Improving a designed antibody against the chaperone NapD

The target is the chaperone NapD from Cereibacter: MREPEAHISSAILRVRPGEEAAVVRRVMAVPGCEVAAAGEGRLVVLIETESRGATGAALTELTLLEGVHSACMVYEQVEALKTLGEKA

The starting design is an antibody Fv, with heavy and light variable domains: VH: EVQLEESGPELVKPGASVKISCKASGYTFTSSRMNWLRQKPGQGLEWIGWVVLVATEYNEKFKDKATLTADTSSSIVYMHLSSLTSDDNAVYFCTRTSRIRSVYYWGEGTLLTVSS VL: DILMTQTPLSLPVSLGDQASISCRSSQSLLYSNGNNYLEWYLQKPGQSPTLLIYKASNRYSGVPDRFSGSGSGTDFTLKISRVEAEDLGVYYCFQNYPSTSTFGAGTKLEVK

Folding the sequences together gives this model.
Amino acid sequence: MREPEAHISSAILRVRPGEEAAVVRRVMAVPGCEVAAAGEGRLVVLIETESRGATGAALTELTLLEGVHSACMVYEQVEALKTLGEKA
Amino acid sequence: EVQLEESGPELVKPGASVKISCKASGYTFTSSRMNWLRQKPGQGLEWIGWVVLVATEYNEKFKDKATLTADTSSSIVYMHLSSLTSDDNAVYFCTRTSRIRSVYYWGEGTLLTVSS
Amino acid sequence: DILMTQTPLSLPVSLGDQASISCRSSQSLLYSNGNNYLEWYLQKPGQSPTLLIYKASNRYSGVPDRFSGSGSGTDFTLKISRVEAEDLGVYYCFQNYPSTSTFGAGTKLEVK
Repeated sequence: MREPEAHISSAILRVRPGEEAAVVRRVMAVPGCEVAAAGEGRLVVLIETESRGATGAALTELTLLEGVHSACMVYEQVEALKTLGEKA
Repeated sequence: EVQLEESGPELVKPGASVKISCKASGYTFTSSRMNWLRQKPGQGLEWIGWVVLVATEYNEKFKDKATLTADTSSSIVYMHLSSLTSDDNAVYFCTRTSRIRSVYYWGEGTLLTVSS
Repeated sequence: DILMTQTPLSLPVSLGDQASISCRSSQSLLYSNGNNYLEWYLQKPGQSPTLLIYKASNRYSGVPDRFSGSGSGTDFTLKISRVEAEDLGVYYCFQNYPSTSTFGAGTKLEVK
């Protein structure tokens, strides 16, 4: 069994112009996803999961949301969960 | 550094409306969930709703009382409260949060007094 | 629609005591990304609330290590190992995922 990890990614979603607000609501309902920025038919979405596989699943769910043309991951950071609190 | 600047205290008559603002300032404006909360004198915290861009969500209790809007170009969010009564006397807080980025900023609060 | 039940509502202590506060949710706060989205706040008299714990067990920056959060799913606990005068006030648990949010009723920590 692998150690629990925190996978933090950002993705750019291309969305149908004029539907940014509706897509924001849909993204905010996906577990581990938050909208960090929006504009000009794009959303920047933060994704936090426990594995690369779960990150892939979340990205797939985002691409299937109504109003989303595409989702492209632009950044990924992985950290072991049991070491996060000790650096404080 | 990010600061949340709420509009100043309000004293209003029963039946009136008020619009409270919360301006984010700092080196970088980032879209995060903006929440409005209230706290009546001597009581606990109540969540009113959030706004991200033009998307909103409300506590069912406040759907007929509050309307939340945002002006992303100026980094200001607003809360419009209608049909005020003494039951609306409270301090109203705005917050900006991101659970993923561990960002938790709070405004100083806006005191609303509805004269009796 | 998630209920947050906090116990006790009042917790009198002597300074130096350990304090323990419970928060129970009507639905699991453990989500598919592996996080429990449960926060603990302290509100000192005359001040805005301040964050102590996020994601059930992570201390926020600057929070003393005498504060610890634990629990998963529906049952969560905040412990203070040695209560100091600056710790007095009202403690709230808070859930804010996915769409709506709820505070617990609060626990007043006070000197007996």

Residues are numbered sequentially along each chain. All structures and binding outcomes here are computed, and none has been measured.

At the start, heavy CDR-H2 lies along a target helix: V52, V54 and A55 cover target A21 and V24, while E57 forms a salt bridge with target R25. Heavy CDR-H3 meets the target's strands around E34 and L46. Light CDR-L3 rests on target A29 to P31, and light K55 pairs with target E48. Each step modifies the reference, meaning the best design so far, and is compared with it.

Step 1. Heavy V52L/I100L changes two aliphatic residues: V52 packs on target V24, and I100 on target I8, C33, E34, L46, I47 and E48. The result is a large predicted loss, and the reference stays. The variant cannot be placed reliably on the target. Leucine branches farther from the backbone than either original, so one or both sites may be sensitive to shape.

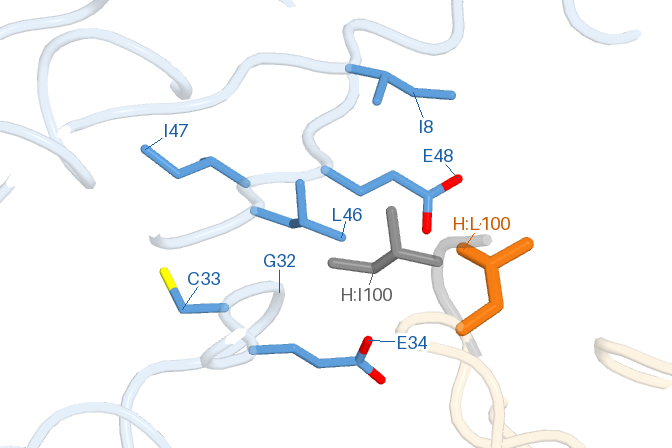
Heavy I100L, laid onto the earlier pose near target I8, E34 and L46 to E48, with the old side chain gray, the new one orange and target residues blue. Only one of the repeated predictions is pictured each time, with dashes for its possible hydrogen bonds; only those that persist from model to model count as bonds in the text.

Step 2. Heavy A55Q/S98N replaces an alanine lying against target A21 and V24 and a serine hydrogen bonded to target E34. Predicted binding is weaker, so neither is kept. Again the binding position is uncertain. Both replacements are larger and may crowd their sites, but their effects cannot be separated.

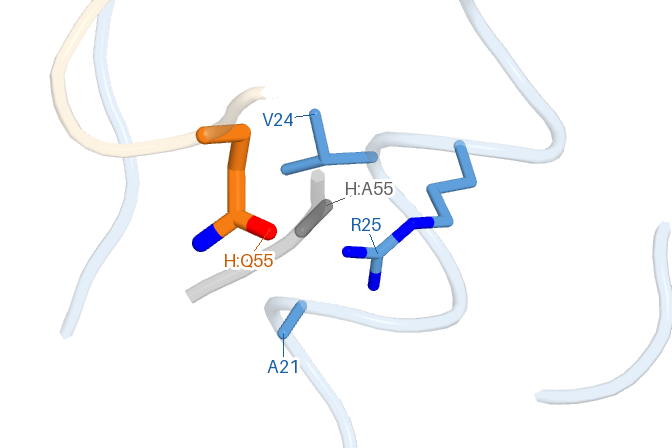
Heavy A55Q beside target A21, V24 and R25.

Step 3. Heavy T56V alters a residue whose backbone hydrogen bonds to target R25. The substitution is predicted to be neutral and is not adopted. Valine keeps the bond, as expected for a main-chain contact, which suggests that the threonine hydroxyl contributes little.

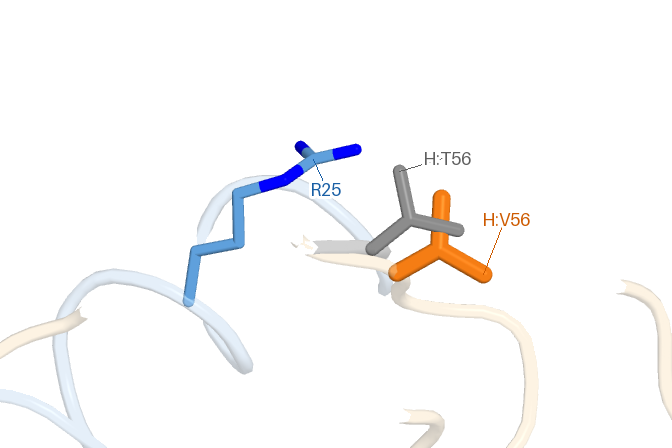
Heavy T56V beside target R25.

Step 4. Light Y97F removes the hydroxyl from a tyrosine that packs on target P31 and hydrogen bonds to the backbone of target V30. The variant scores above the reference and replaces it. The phenyl ring packs across target A29, V30 and P31, and heavy R33 and V52 gain contact with target M28. Without a hydroxyl to satisfy, the ring probably settles better on this nonpolar patch.

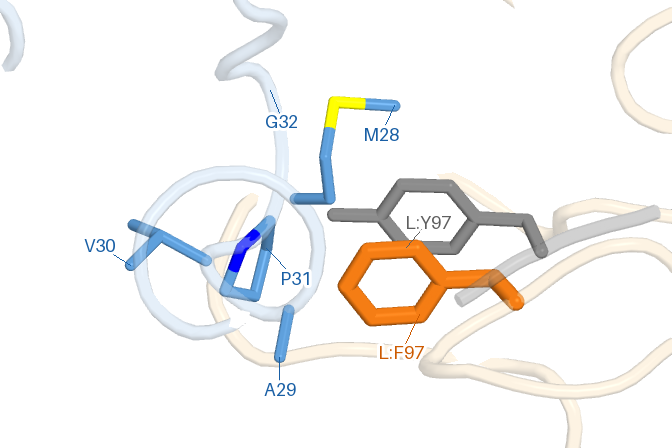
Light Y97F against target M28 to G32.

Step 5. Heavy S31V/S102L replaces two serines with only glancing contacts, S31 at target V35 and A36 and S102 at target L84. This pair brings a predicted gain and is carried forward. Heavy V31 packs on target V35, A36 and A37, heavy L102 on target L84 and G85, and heavy W50 now meets target R25. Both new side chains plausibly bury hydrophobic surface that serine left uncovered, though neither can be credited alone.

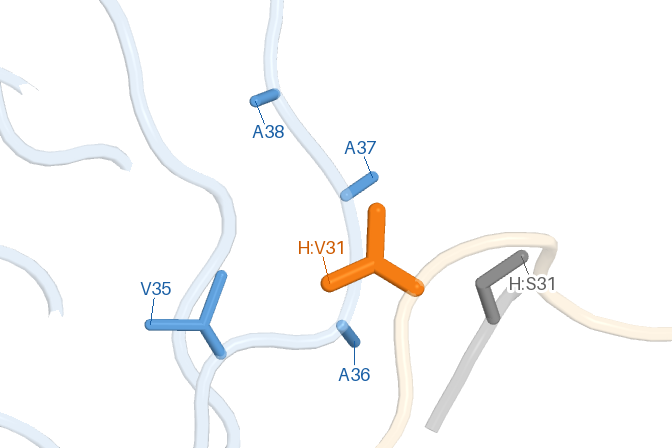
Heavy S31V along target V35 to A38.

Step 6. Heavy T56D/light S61D introduces two acids, one where the backbone bonds to target R25 and one at a position with no persistent contact. The combination is predicted to be deleterious and is dropped. Heavy D56 adds a salt bridge to target R25, while light D61 stays unengaged. However, heavy W50 loses target R25 and M28, and heavy V31 loses target V35. The salt bridge may not repay that packing, or the light-chain charge may be unwelcome on this acidic target.

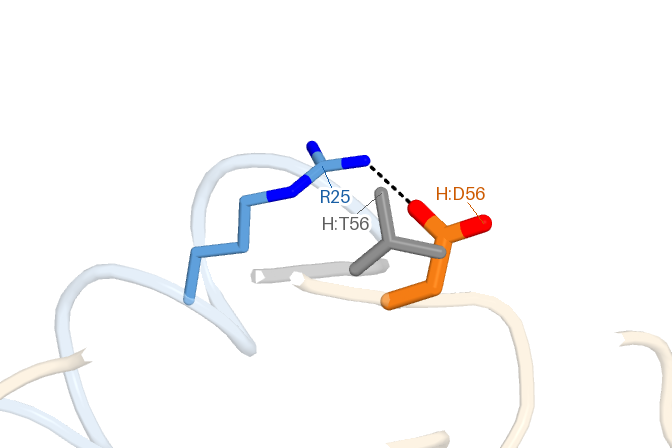
Heavy T56D beside target R25.

Step 7. Light F97Y returns the hydroxyl to the ring that sits on target P31. It scores below the reference, so phenylalanine stays. Tyrosine hydrogen bonds to the backbone of target V30 and G32, but heavy V31 and W50 lose packing. As in step 4, these polar contacts seem to come at the expense of the overall fit.

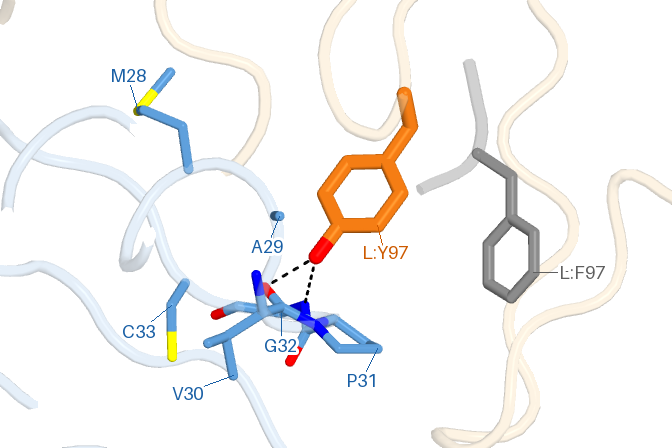
Light F97Y against target M28 to C33.

Step 8. Light Y54S/F97M removes two aromatic rings: framework Y54 grazes target L81, and F97 packs on target P31. Predicted binding is much weaker, with no dependable pose, and the reference is unchanged. Flexible methionine may be a poor substitute for a flat ring, or the framework tyrosine may support neighbouring loops.

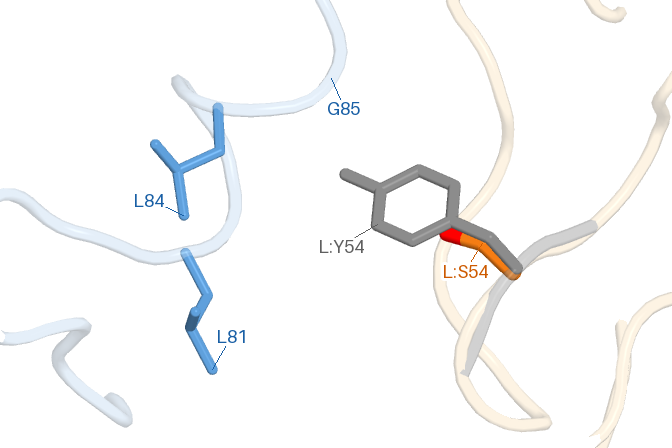
Light Y54S, laid onto the earlier pose near target L81, L84 and G85.

Step 9. Light N33H changes a CDR-L1 asparagine that only brushes target G32, E48 and E50. It is predicted to be beneficial, and the variant becomes the reference. Histidine packs on target P31, and light Y37 gains a hydrogen bond to the backbone of target G32, although a few heavy-chain contacts lapse. Aromatic rings often pair well with proline, which may explain the gain.

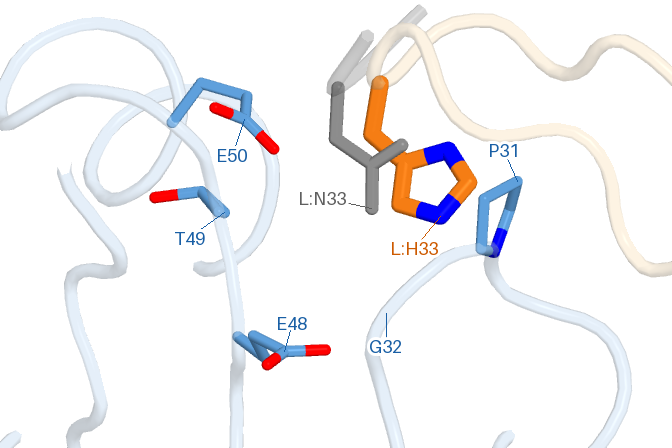
Light N33H near target P31, G32, E48 and E50.

Step 10. Heavy S98R puts a positive charge in place of the serine hydrogen bonded to target E34. A predicted loss follows, and serine is retained. Arginine packs against target E34 without forming a salt bridge, while heavy R101 loses target L46 and heavy L102 loses target A88. The long side chain probably disturbs CDR-H3 where a short donor fits.

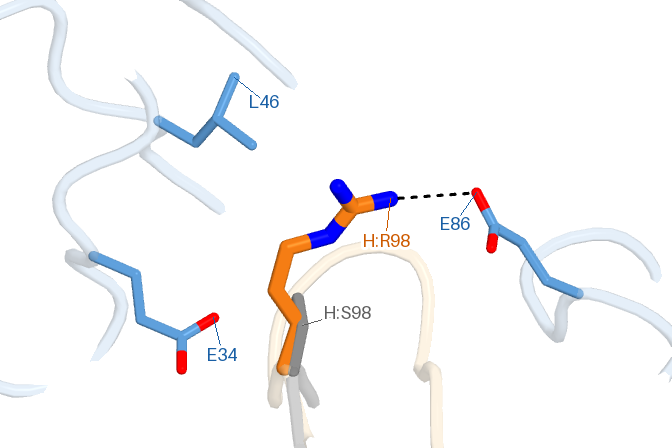
Heavy S98R near target E34, L46 and E86.

Step 11. Heavy S98R/I100L changes both that serine and the isoleucine, which packs on target E34 and L46 to E48 and bonds to target E34 through its backbone. The variant scores far below the reference and is set aside. The antibody shifts position: heavy R98 only grazes target L84, and heavy L100 keeps just target E48. Since S98R alone costs less, leucine likely adds damage by fitting the isoleucine's site poorly.

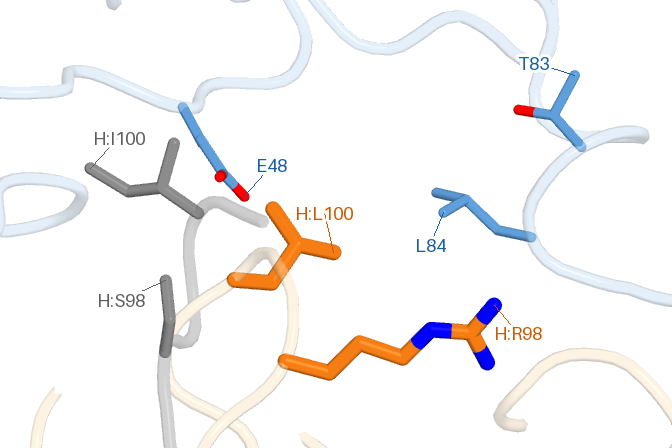
Heavy S98R/I100L, with the old binder laid onto the new pose, near target E48, T83 and L84.

Step 12. Heavy I100V/light H33N shortens the same isoleucine and reverts the histidine on target P31. Together they are predicted to be strongly damaging, and both are discarded. Heavy V100 still packs on the strands but lacks the contact with target I47 and the backbone bond to target E34. Light N33 still touches target P31, while heavy V31 and W50 lose contacts. Undoing step 9 probably explains part of the loss, and the missing methyl group may explain more.

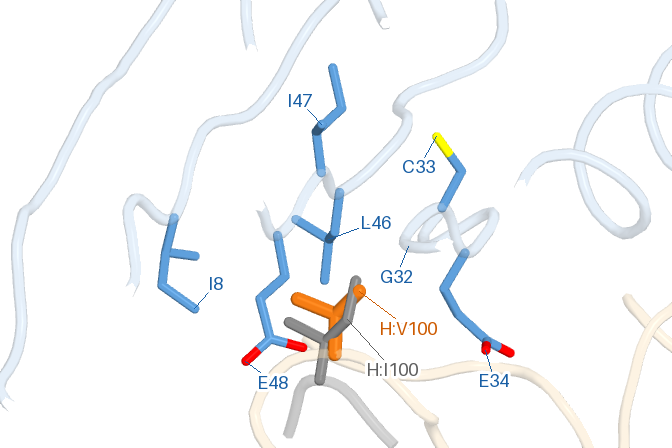
Heavy I100V among target I8, C33, E34 and L46 to E48.

Step 13. Heavy T56S/light F97L trims the threonine at target R25 and replaces the ring covering target A29 to P31. The predicted loss is large, so the reference holds. Heavy S56 preserves the backbone bond, but light L97 makes no lasting contact, and light H33 leaves target P31. Losing the ring is the likelier cause, although it is not tested alone.

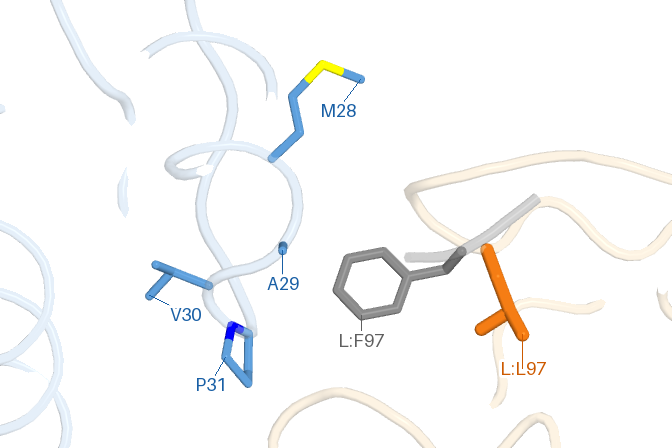
Light F97L near target M28 to P31.

Step 14. Light N96T changes a CDR-L3 residue with no regular target contact. It scores about level with the reference and is not taken up. Threonine also stays clear of the target, which is consistent with the position's apparent tolerance.

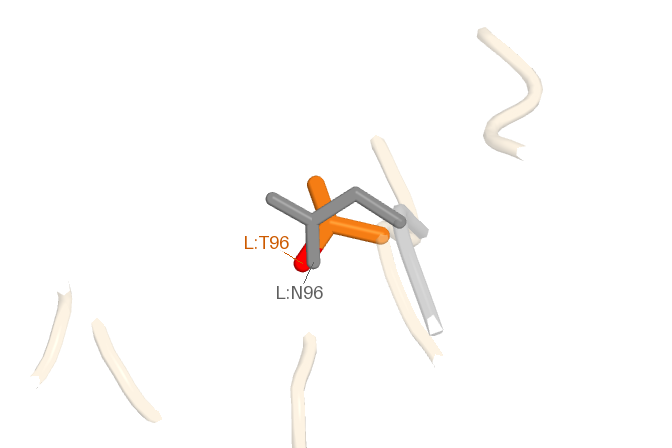
Light N96T, with no target residue close enough to draw.

Step 15. Heavy V31T/light F97T puts threonine at two hydrophobic contacts. Heavy V31 packs on target V35 and A36, with a backbone-to-backbone hydrogen bond to the latter, and light F97 covers target A29 to P31. Predicted binding is far weaker, and the variant is rejected. Heavy T31 only skims the strand, and light T97 loses steady contact. Small polar side chains probably serve these nonpolar surfaces poorly, though the share of each is unknown.

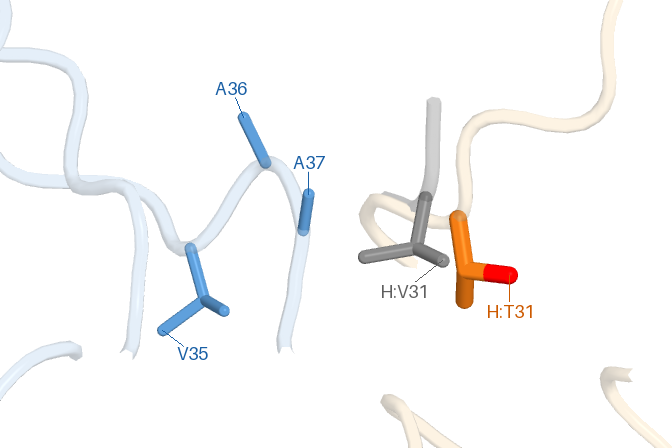
Heavy V31T along target V35, A36 and A37.

The best design carries heavy S31V/S102L and light N33H/Y97F, and it scores far above the start with a confidently predicted interface: VH: EVQLEESGPELVKPGASVKISCKASGYTFTVSRMNWLRQKPGQGLEWIGWVVLVATEYNEKFKDKATLTADTSSSIVYMHLSSLTSDDNAVYFCTRTSRIRLVYYWGEGTLLTVSS VL: DILMTQTPLSLPVSLGDQASISCRSSQSLLYSHGNNYLEWYLQKPGQSPTLLIYKASNRYSGVPDRFSGSGSGTDFTLKISRVEAEDLGVYYCFQNFPSTSTFGAGTKLEVK

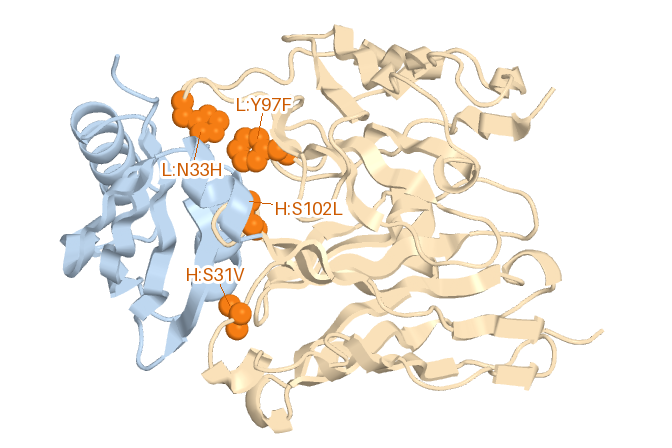
The final complex, with the target pale blue, the binder pale orange and side chains that differ from the start as orange spheres.

Against NapD, the predictions favor closely fitted nonpolar coverage. Around target P31 they favor rings: phenylalanine at light 97, preferred to tyrosine, and histidine at light 33. On the strands they favor keeping isoleucine at heavy 100 and a small hydrogen-bond donor, serine, at heavy 98 for target E34. Valine at heavy 31 and leucine at heavy 102, supported as a pair, cover target V35 and A36 and target L84, G85 and A88. Compact heavy V52 and A55 remain against the helix, and the salt bridges from heavy E57 to target R25 and light K55 to target E48 persist, untested by substitution. Heavy 56 and light 96 each tolerate a conservative change.

The predictions argue against arginine at heavy 98 and, from paired substitutions, against reshaping heavy I100, enlarging heavy 52 or 55, or removing the ring at light 97. They also disfavor extra hydrogen bonds or salt bridges that come with a loss of packing elsewhere.